Researcher: The binder covers a largely helical face of a NifU N-terminal domain protein from Candidatus Kaiserbacteria, along with neighbouring cysteine-bearing loops.

The target is MHNDVRDMYREEILEHYRHPMNFGTLKKPSHTISAANPLCGDRITLQLRVEKGIVREVAFEASGCAISIAAASLFSEWMKGKKLAQVQKVGEKKTQELIKAPISVARIQCVLLPYSALKKASNSTSSELTRPRKLG

The starting minibinder, with 66 residues, is NPELKGATEAERIRKMREFKRLEREILAEPQGLSPEEAERAHDAGPGNREAQDALIEAVQKYLAAQ

Here is the predicted structure of the unmutated complex.
């Protein structure tokens, strides 16, 4: 437990906690996805602009522990310019690699919260960004 | 019938709760807050610089004492 605190609050983690990259919203997102971990209270809203299968812009808003914010900062920056399908395929491993610290199984869900939001976007094809709807 | 799943999941939940409990205690002690108040301050995230600075100070004090 004490070593876990040291790993989760390393200087690199705290830097991203205080100054996350890509924190905010997009003006014209193609995807807006939310995810939460109710056991720990972490929440994220991830916005992407995907064009022809390529992630062009990313933003997120989140509340939660320092490591989940740091994971979102690092993962959101890394996925820019990548094919969405590539991010879906390797993003689980890549998010963990970006943290550069041992992560227990109990906390891996905090680290993977941004990726779990991203996977929800991958349930749509790139051609089905937003369907028109009519209210009767 | 998937009723027998979740033994490893139950361990993950317990360890998550134990870590969250310790984290709340770390935050609460230096600020004179209840565990619930400390958790709300921690969960404010990047939009609350004072809460972030309090967390960082509390964690540094905890680690220095170990």
């Amino acid at each position: 437990m004490h070593n876990d605190v040291r790993d989760m609050y390393r200087e690199e983690i705290l830097e991203h906690y205080r100054h996350p990259m890509n924190f905010g919203t997009l003006k014209k997102p193609s995807h807006t996805i939310s995810a939460a971990n109710p056991l720990c209270g972490d929440r994220i809203t991830l916005q992407l602009r995907v064009e022809k299968g390529i992630v062009r812009e990313v933003a997120f808003e989140a509340s939660g522990c320092a490591i989940s914010i740091a994971a979102a900062s690092l993962f959101s920056e890394w996925m820019k310019g990548k094919k969405l399908a590539q991010v879906q395929k390797v993003g689980e491993k890549k998010t963990q690699e970006l943290i550069k610290a041992p992560i227990s199984v109990a906390r891996i869900q905090c680290v993977l919260l941004p990726y779990s939001a991203l996977k929800k976007a991958s349930n749509s094809t790139s051609s089905e960004l937003t369907r028109p709807r009519k209210l009767g | 019938n998937p009723e027998l799943k979740g033994a490893t999941e139950a361990e993950r939940i317990r360890k998550m709760r134990e870590f969250k409990r310790l984290e709340r205690e770390i935050l609460a002690e230096p600020q004179g807050l209840s565990p619930e108040e400390a958790e709300r301050a921690h969960d404010a995230g990047p939009g609350n610089r004072e809460a972030q600075d309090a967390l960082i100070e509390a964690v540094q004090k905890y680690l220095a004492a170990q």

Modeller: Its second and fourth helices supply most of the contacts. All structures and binding changes here are computed, not measured. Each mutant is compared with the reference, the best design so far.

Researcher: Binder Gln52 rests on the target's Tyr17 and hydrogen-bonds to its backbone. Is Q52W predicted to be at least as good as the start?

Modeller: No, it falls short, and no reliable pose emerges. Tryptophan may be too bulky to reproduce the amide's backbone bond.

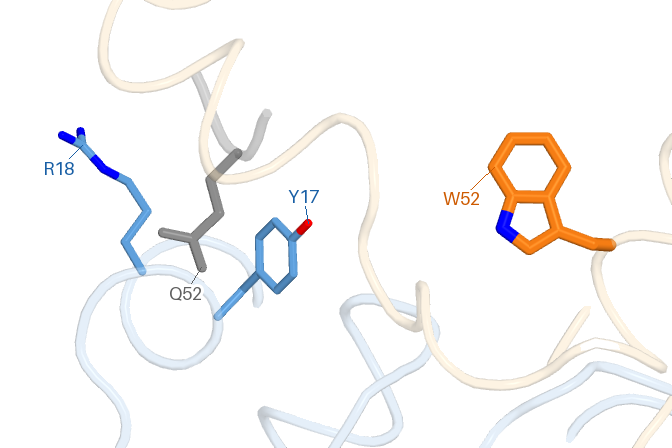
Q52W near target Tyr17 and Arg18, with the old side chain gray, the new one orange and target residues blue. Each close-up shows one of several predicted models, with close polar atoms joined by dashes; the text follows the consensus of the predictions, so the two can differ.

Researcher: Binder Met16 lies against the target's Cys40. How does binding shift, if at all, with M16W?

Modeller: It shifts downward in the prediction, with an uncertain pose. A rigid double ring may not fit where flexible methionine does.

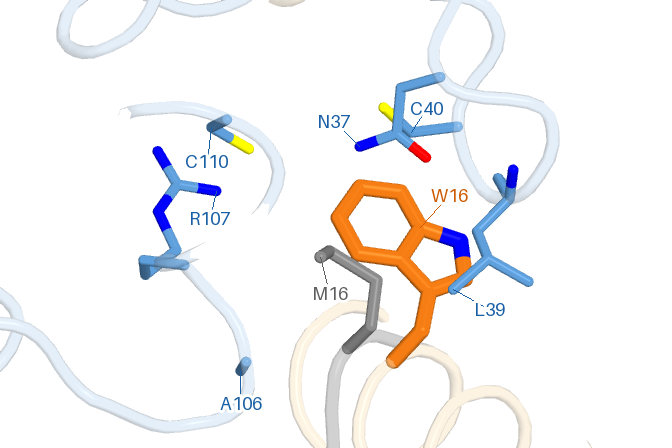
M16W beside target Leu39, Cys40 and Ala106.

Researcher: Gly45, in the binder's third helix, only grazes the target's Tyr17. Would G45A lose grip?

Modeller: No, its predicted grip tightens greatly, and it becomes the reference. Ala45 makes no lasting contact, but the binder repositions. Its Pro46 leaves target Pro20, Phe23 and Ile69, its Phe19 gains Tyr9 and Ala106, and its Glu3 reaches Val105. Alanine favors helices more than glycine does, so it may act through the binder's shape.

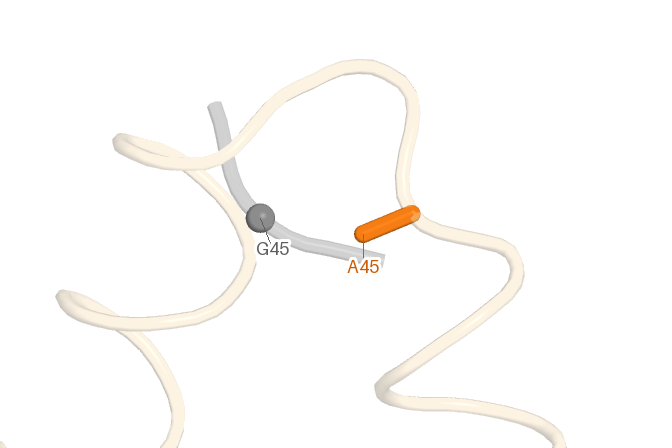
G45A, with no target residue near enough to draw.

Researcher: Binder Leu4 now sits on the target's Val105 and Ile108. Does L4V meet the reference's standard?

Modeller: No, it is predicted to fall far short, without a dependable pose. Valine is shorter and less suited to helices, but that need not be a general obstacle at this position.

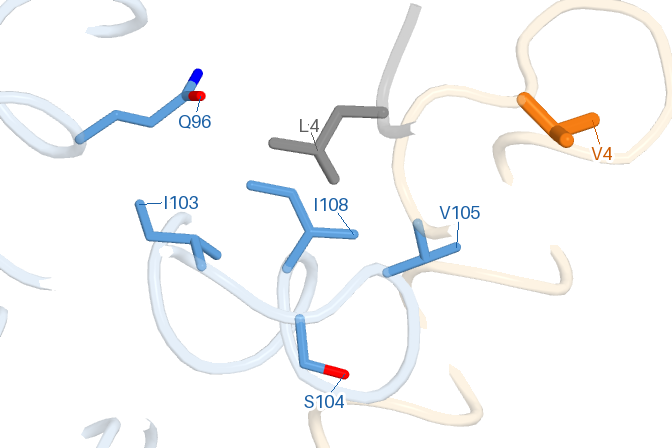
L4V near target Val105 and Ile108.

Researcher: Binder Gln60 hydrogen-bonds to the target's Glu11. Which way does Q60Y move binding?

Modeller: Sharply downward, by the computation, and the placement is unclear. Glutamine's flexible amide can donate a hydrogen bond to the carboxylate, and a stiff aromatic ring probably cannot match that geometry.

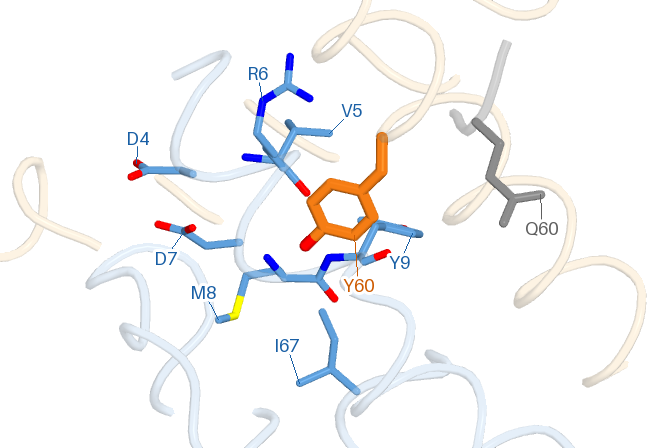
Q60Y with target residues including Arg6, Asp7 and Tyr9.

Researcher: Binder Glu3 touches the target's Val105 and sits near the like-charged Asp4, while binder Glu18 brushes Met1. Would E3V+E18R weaken the hold?

Modeller: Yes, the modelled hold loosens greatly. Neither new side chain keeps a stable contact, and the pose moves. Binder Arg49 gains a bond to target Tyr17 and Gln60 reaches Leu14, but binder Leu4 and Ala7 leave Val105, and Asn48 leaves Ser63. Removing a likely repulsion is not enough here, and neither swap can be blamed alone.

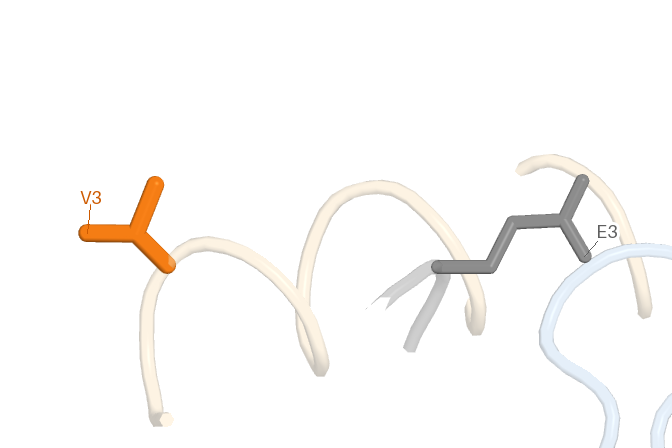
E3V, with no target residue within drawing range.

Researcher: Binder Phe19 touches the target's Met1, Asp4, Val5, Met8, Tyr9, Ala106 and Arg107. Does F19G clear the bar?

Modeller: No, it misses by a wide predicted margin and has no convincing pose. The ring bridges the target's N-terminal helix and the loop around Ala106. Glycine presumably leaves that space empty and also destabilizes the binder's helix.

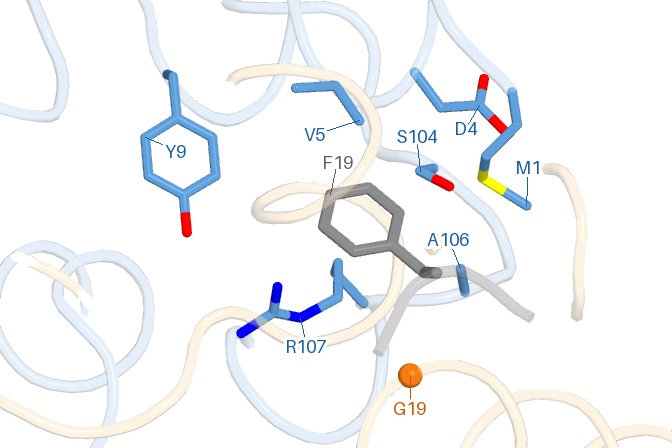
F19G among target Met1, Val5, Tyr9, Ala106 and Arg107.

Researcher: Asn48, in a binder loop, contacts the target's Ser63 and Gly64 and bonds to the Gly64 backbone. What does N48S do to binding?

Modeller: Predicted binding drops steeply, and the pose is unresolved. Serine is also polar, but may be too short to reach that backbone.

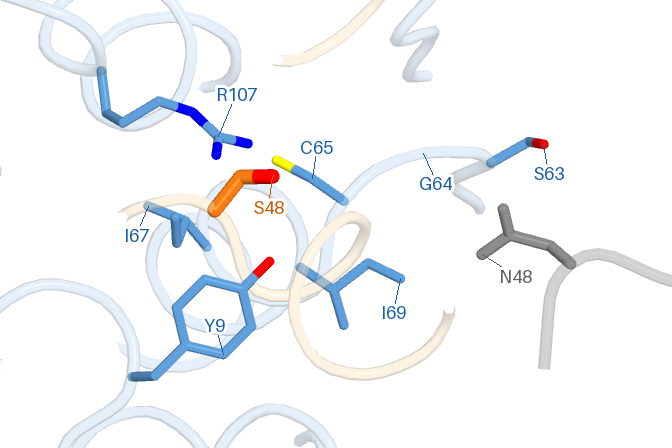
N48S near target Ser63, Gly64 and Cys65.

Researcher: In this reference, binder Met16 lies on the target's Leu39 and Ala106, and binder Gln60 bonds to Glu11. Would M16F+Q60E lose grip?

Modeller: Yes, a great deal in the prediction, with no trustworthy pose. Glutamate would replace a hydrogen-bond donor with a negative charge facing target Glu11. That is a plausible cause, though this pair cannot separate the swaps.

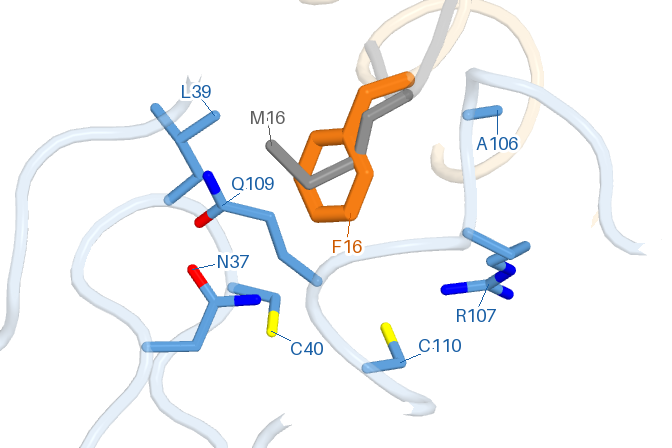
M16F from M16F+Q60E, near target Leu39, Cys40 and Ala106.

Researcher: Take Met16 again, on target Leu39 and Ala106, with binder Pro30, which has no regular target contact. Does M16F+P30F measure up?

Modeller: Yes, it is predicted to surpass the reference and replaces it. Phe16 covers target Leu39 and Cys40, while Phe30 stays off the interface. Binder Arg49 gains a bond to Tyr17, and binder Asn48 lets go of Ser63 and Gly64, so those contacts are dispensable here. A single ring may suit this hydrophobic loop, or removing proline may steady the helix, so the credit stays with the pair. Since Phe16 is tolerated, suspicion in the previous mutant leans toward Q60E.

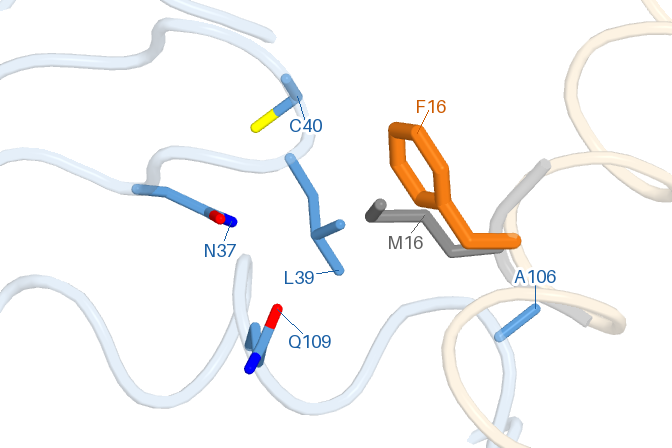
M16F from M16F+P30F, beside target Leu39 and Cys40.

Researcher: Binder Glu23 hydrogen-bonds to the target's Tyr9 and forms a salt bridge with Arg107. How does binding respond to E23L?

Modeller: Computed binding falls heavily, and no firm pose remains. Leucine can make neither interaction, probably leaving both polar groups without their partner.

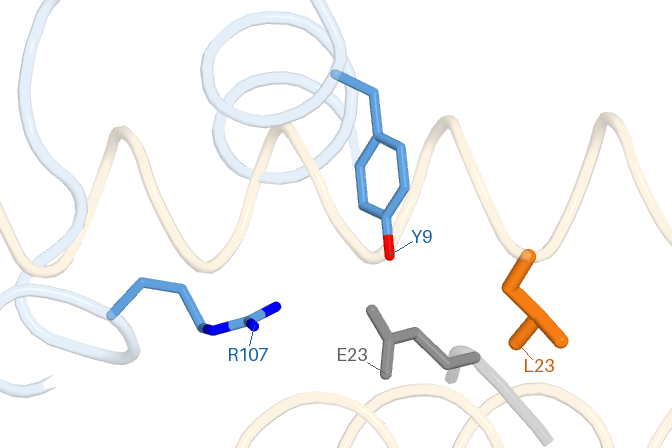
E23L next to target Tyr9 and Arg107.

Researcher: Binder Arg49 both rests on the target's Tyr17 and hydrogen-bonds to it. Would R49F slacken the grip?

Modeller: Yes, the expected grip loosens. Phe49 still lies against Tyr17, and binder Leu22 picks up Val5, but the hydrogen bond is gone. Packing alone seems an incomplete substitute.

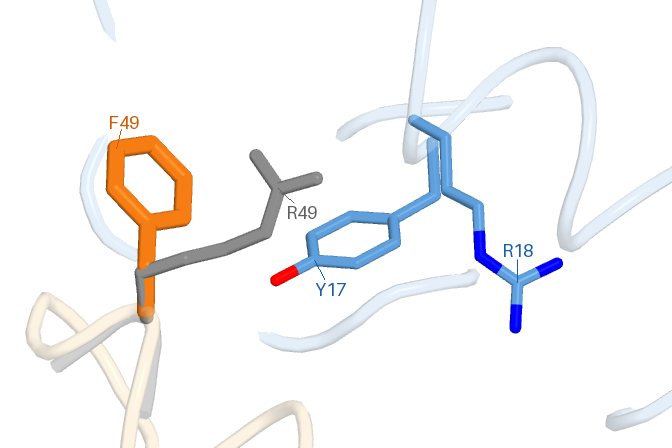
R49F beside target Tyr17 and Arg18.

Researcher: Binder Phe19 spans the target's N-terminal helix and Ala106 loop, and binder Glu23 holds Tyr9 and Arg107. Is F19D+E23R as good as the reference?

Modeller: No, it is predicted to be far weaker, with no credible pose. Aspartate would bring charge into a largely nonpolar site near target Asp4, and arginine would face the positive Arg107. Either could be responsible.

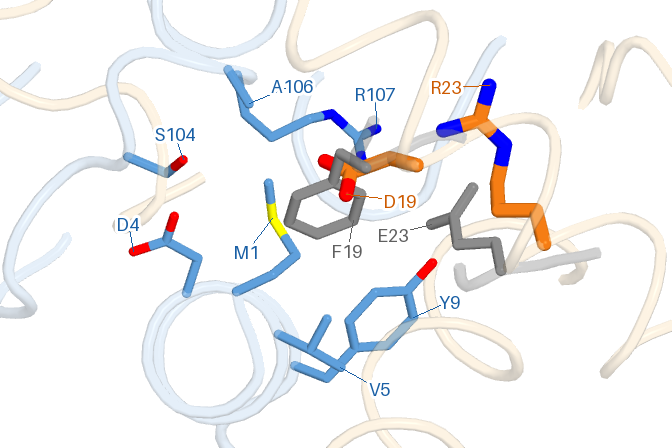
F19D+E23R near target Asp4, Val5, Tyr9 and Arg107.

Researcher: Binder Val59 sits against the target's Tyr9. Does V59H shift binding?

Modeller: It shifts far downward in the model, and the pose is in doubt. Histidine is larger and more polar, likely a poor fit for a snug contact with that ring.

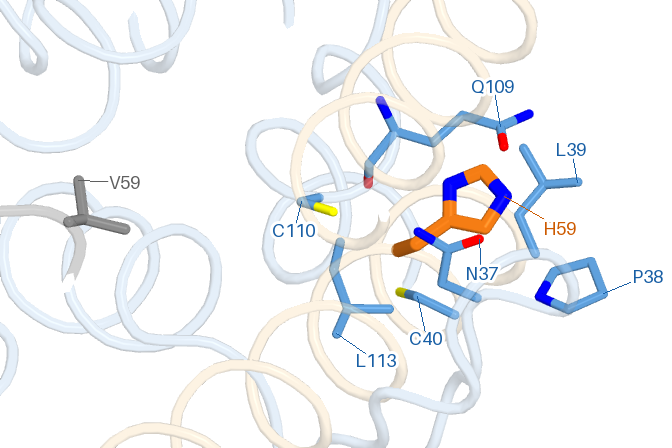
V59H with target residues including Leu39, Cys40 and Cys110.

Researcher: Binder Lys20 is close to the target's Arg107, another positive charge. Would K20N cost any grip?

Modeller: No, the predicted grip tightens, making this the reference. Asn20 hydrogen-bonds to Arg107, so a likely repulsion becomes an attraction. Binder Leu22 also gains Val5 and Gln52 bonds to the Gly64 backbone, while binder Asn1 loses its bond to the Ile103 backbone.

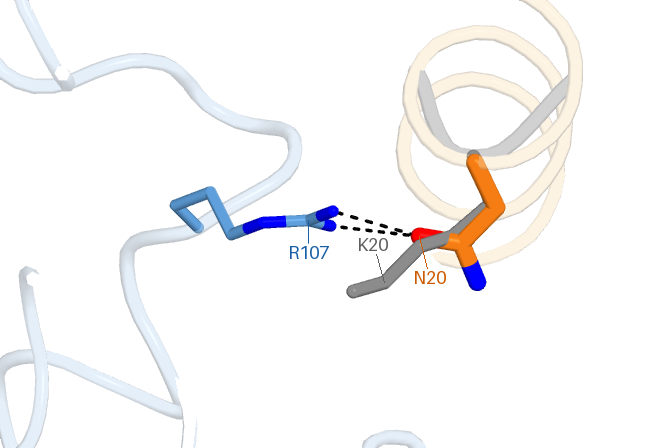
K20N beside target Arg107.

Researcher: Binder Tyr62 leans on the target's His2 and hydrogen-bonds to it. Does Y62L reach the bar?

Modeller: No, the prediction puts it far below. Leu62 has no persistent contact, and the binder moves. Its Leu4 loses target Ile108, Phe19 loses Met1, and Gln52 loses the Gly64 bond. Tyrosine's ring and hydroxyl may pin one end of the interface and so position the rest.

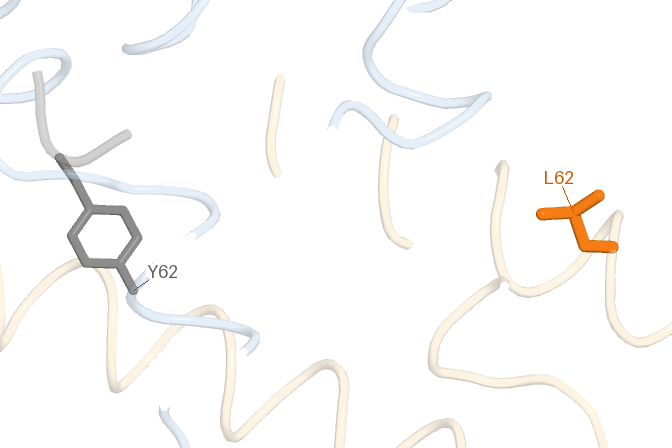
Y62L, with no target residue close enough to show.

Researcher: Binder Leu4 touches the target's Val105 and Ile108, and binder Ile56 touches Tyr9, Leu14 and Tyr17. How does binding shift with L4V+I56V?

Modeller: Predicted binding barely moves, so the reference stays. Val4 keeps both partners, while Val56 keeps Leu14 and Tyr17 but loses Tyr9. Binder Pro46 trades packing on Gly64 for a backbone bond to Ser63, and Gln60 gains a bond to Arg18, perhaps compensating. Valine evidently can fit at position 4, and the contacts don't explain why L4V fared so badly in the earlier background.

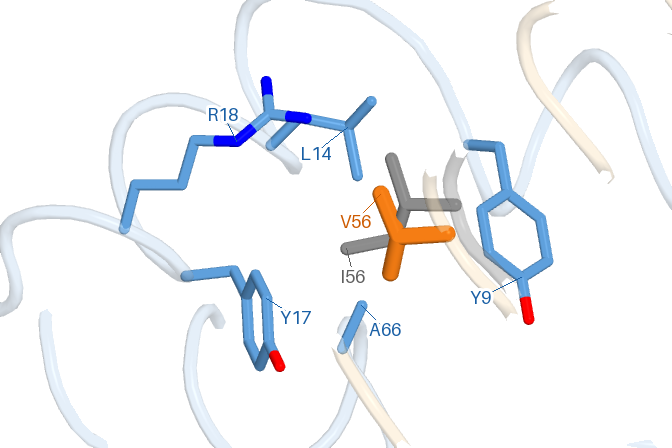
I56V near target Tyr9, Leu14 and Tyr17.

Researcher: Which design is best overall?

Modeller: The one carrying M16F+K20N+P30F+G45A. It is predicted to bind far better than the start, with a confidently modelled interface.

Its sequence is NPELKGATEAERIRKFREFNRLEREILAEFQGLSPEEAERAHDAAPGNREAQDALIEAVQKYLAAQ

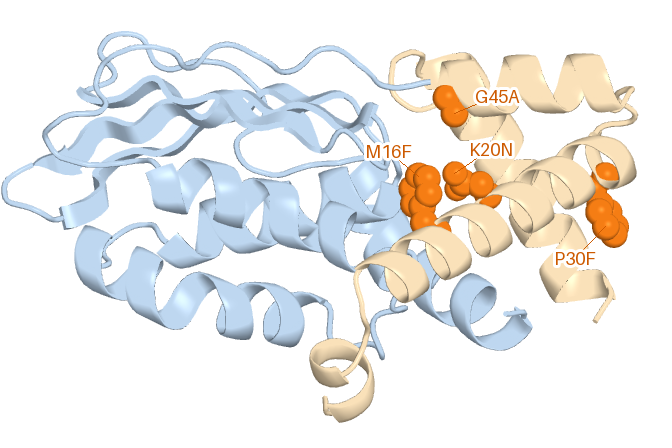
The final complex, with the target pale blue, the binder pale orange and the changed side chains as orange spheres.

Researcher: What does this target want from a binder?

Modeller: The predictions favor a hydrophobic center with well-matched polar partners around it. On the binder's second helix, that means phenylalanine at 19, bridging the target's N-terminal helix and Ala106 loop, with acidic Glu23 and neutral Asn20 meeting target Arg107. Phenylalanine at 16 suits target Leu39 and Cys40, though its gain comes paired with Phe30.

On the fourth helix, they favor compact nonpolar side chains at 56 and 59 against the target's Tyr9, Leu14 and Tyr17 patch. They also favor hydrogen bonders: binder Arg49 to target Tyr17, Gln52 to the Gly64 backbone, Gln60 to Glu11 and Tyr62 to His2. Away from direct contact, alanine at 45 gives the largest predicted gain.

They argue against tryptophan at binder positions 16 and 52, histidine at 59, removing the ring at 19, positive charge facing target Arg107 and, tentatively, negative charge facing Glu11. Trading hydrogen bonders for greasy side chains is repeatedly disfavored, and even a conservative swap needs judging in the design that carries it.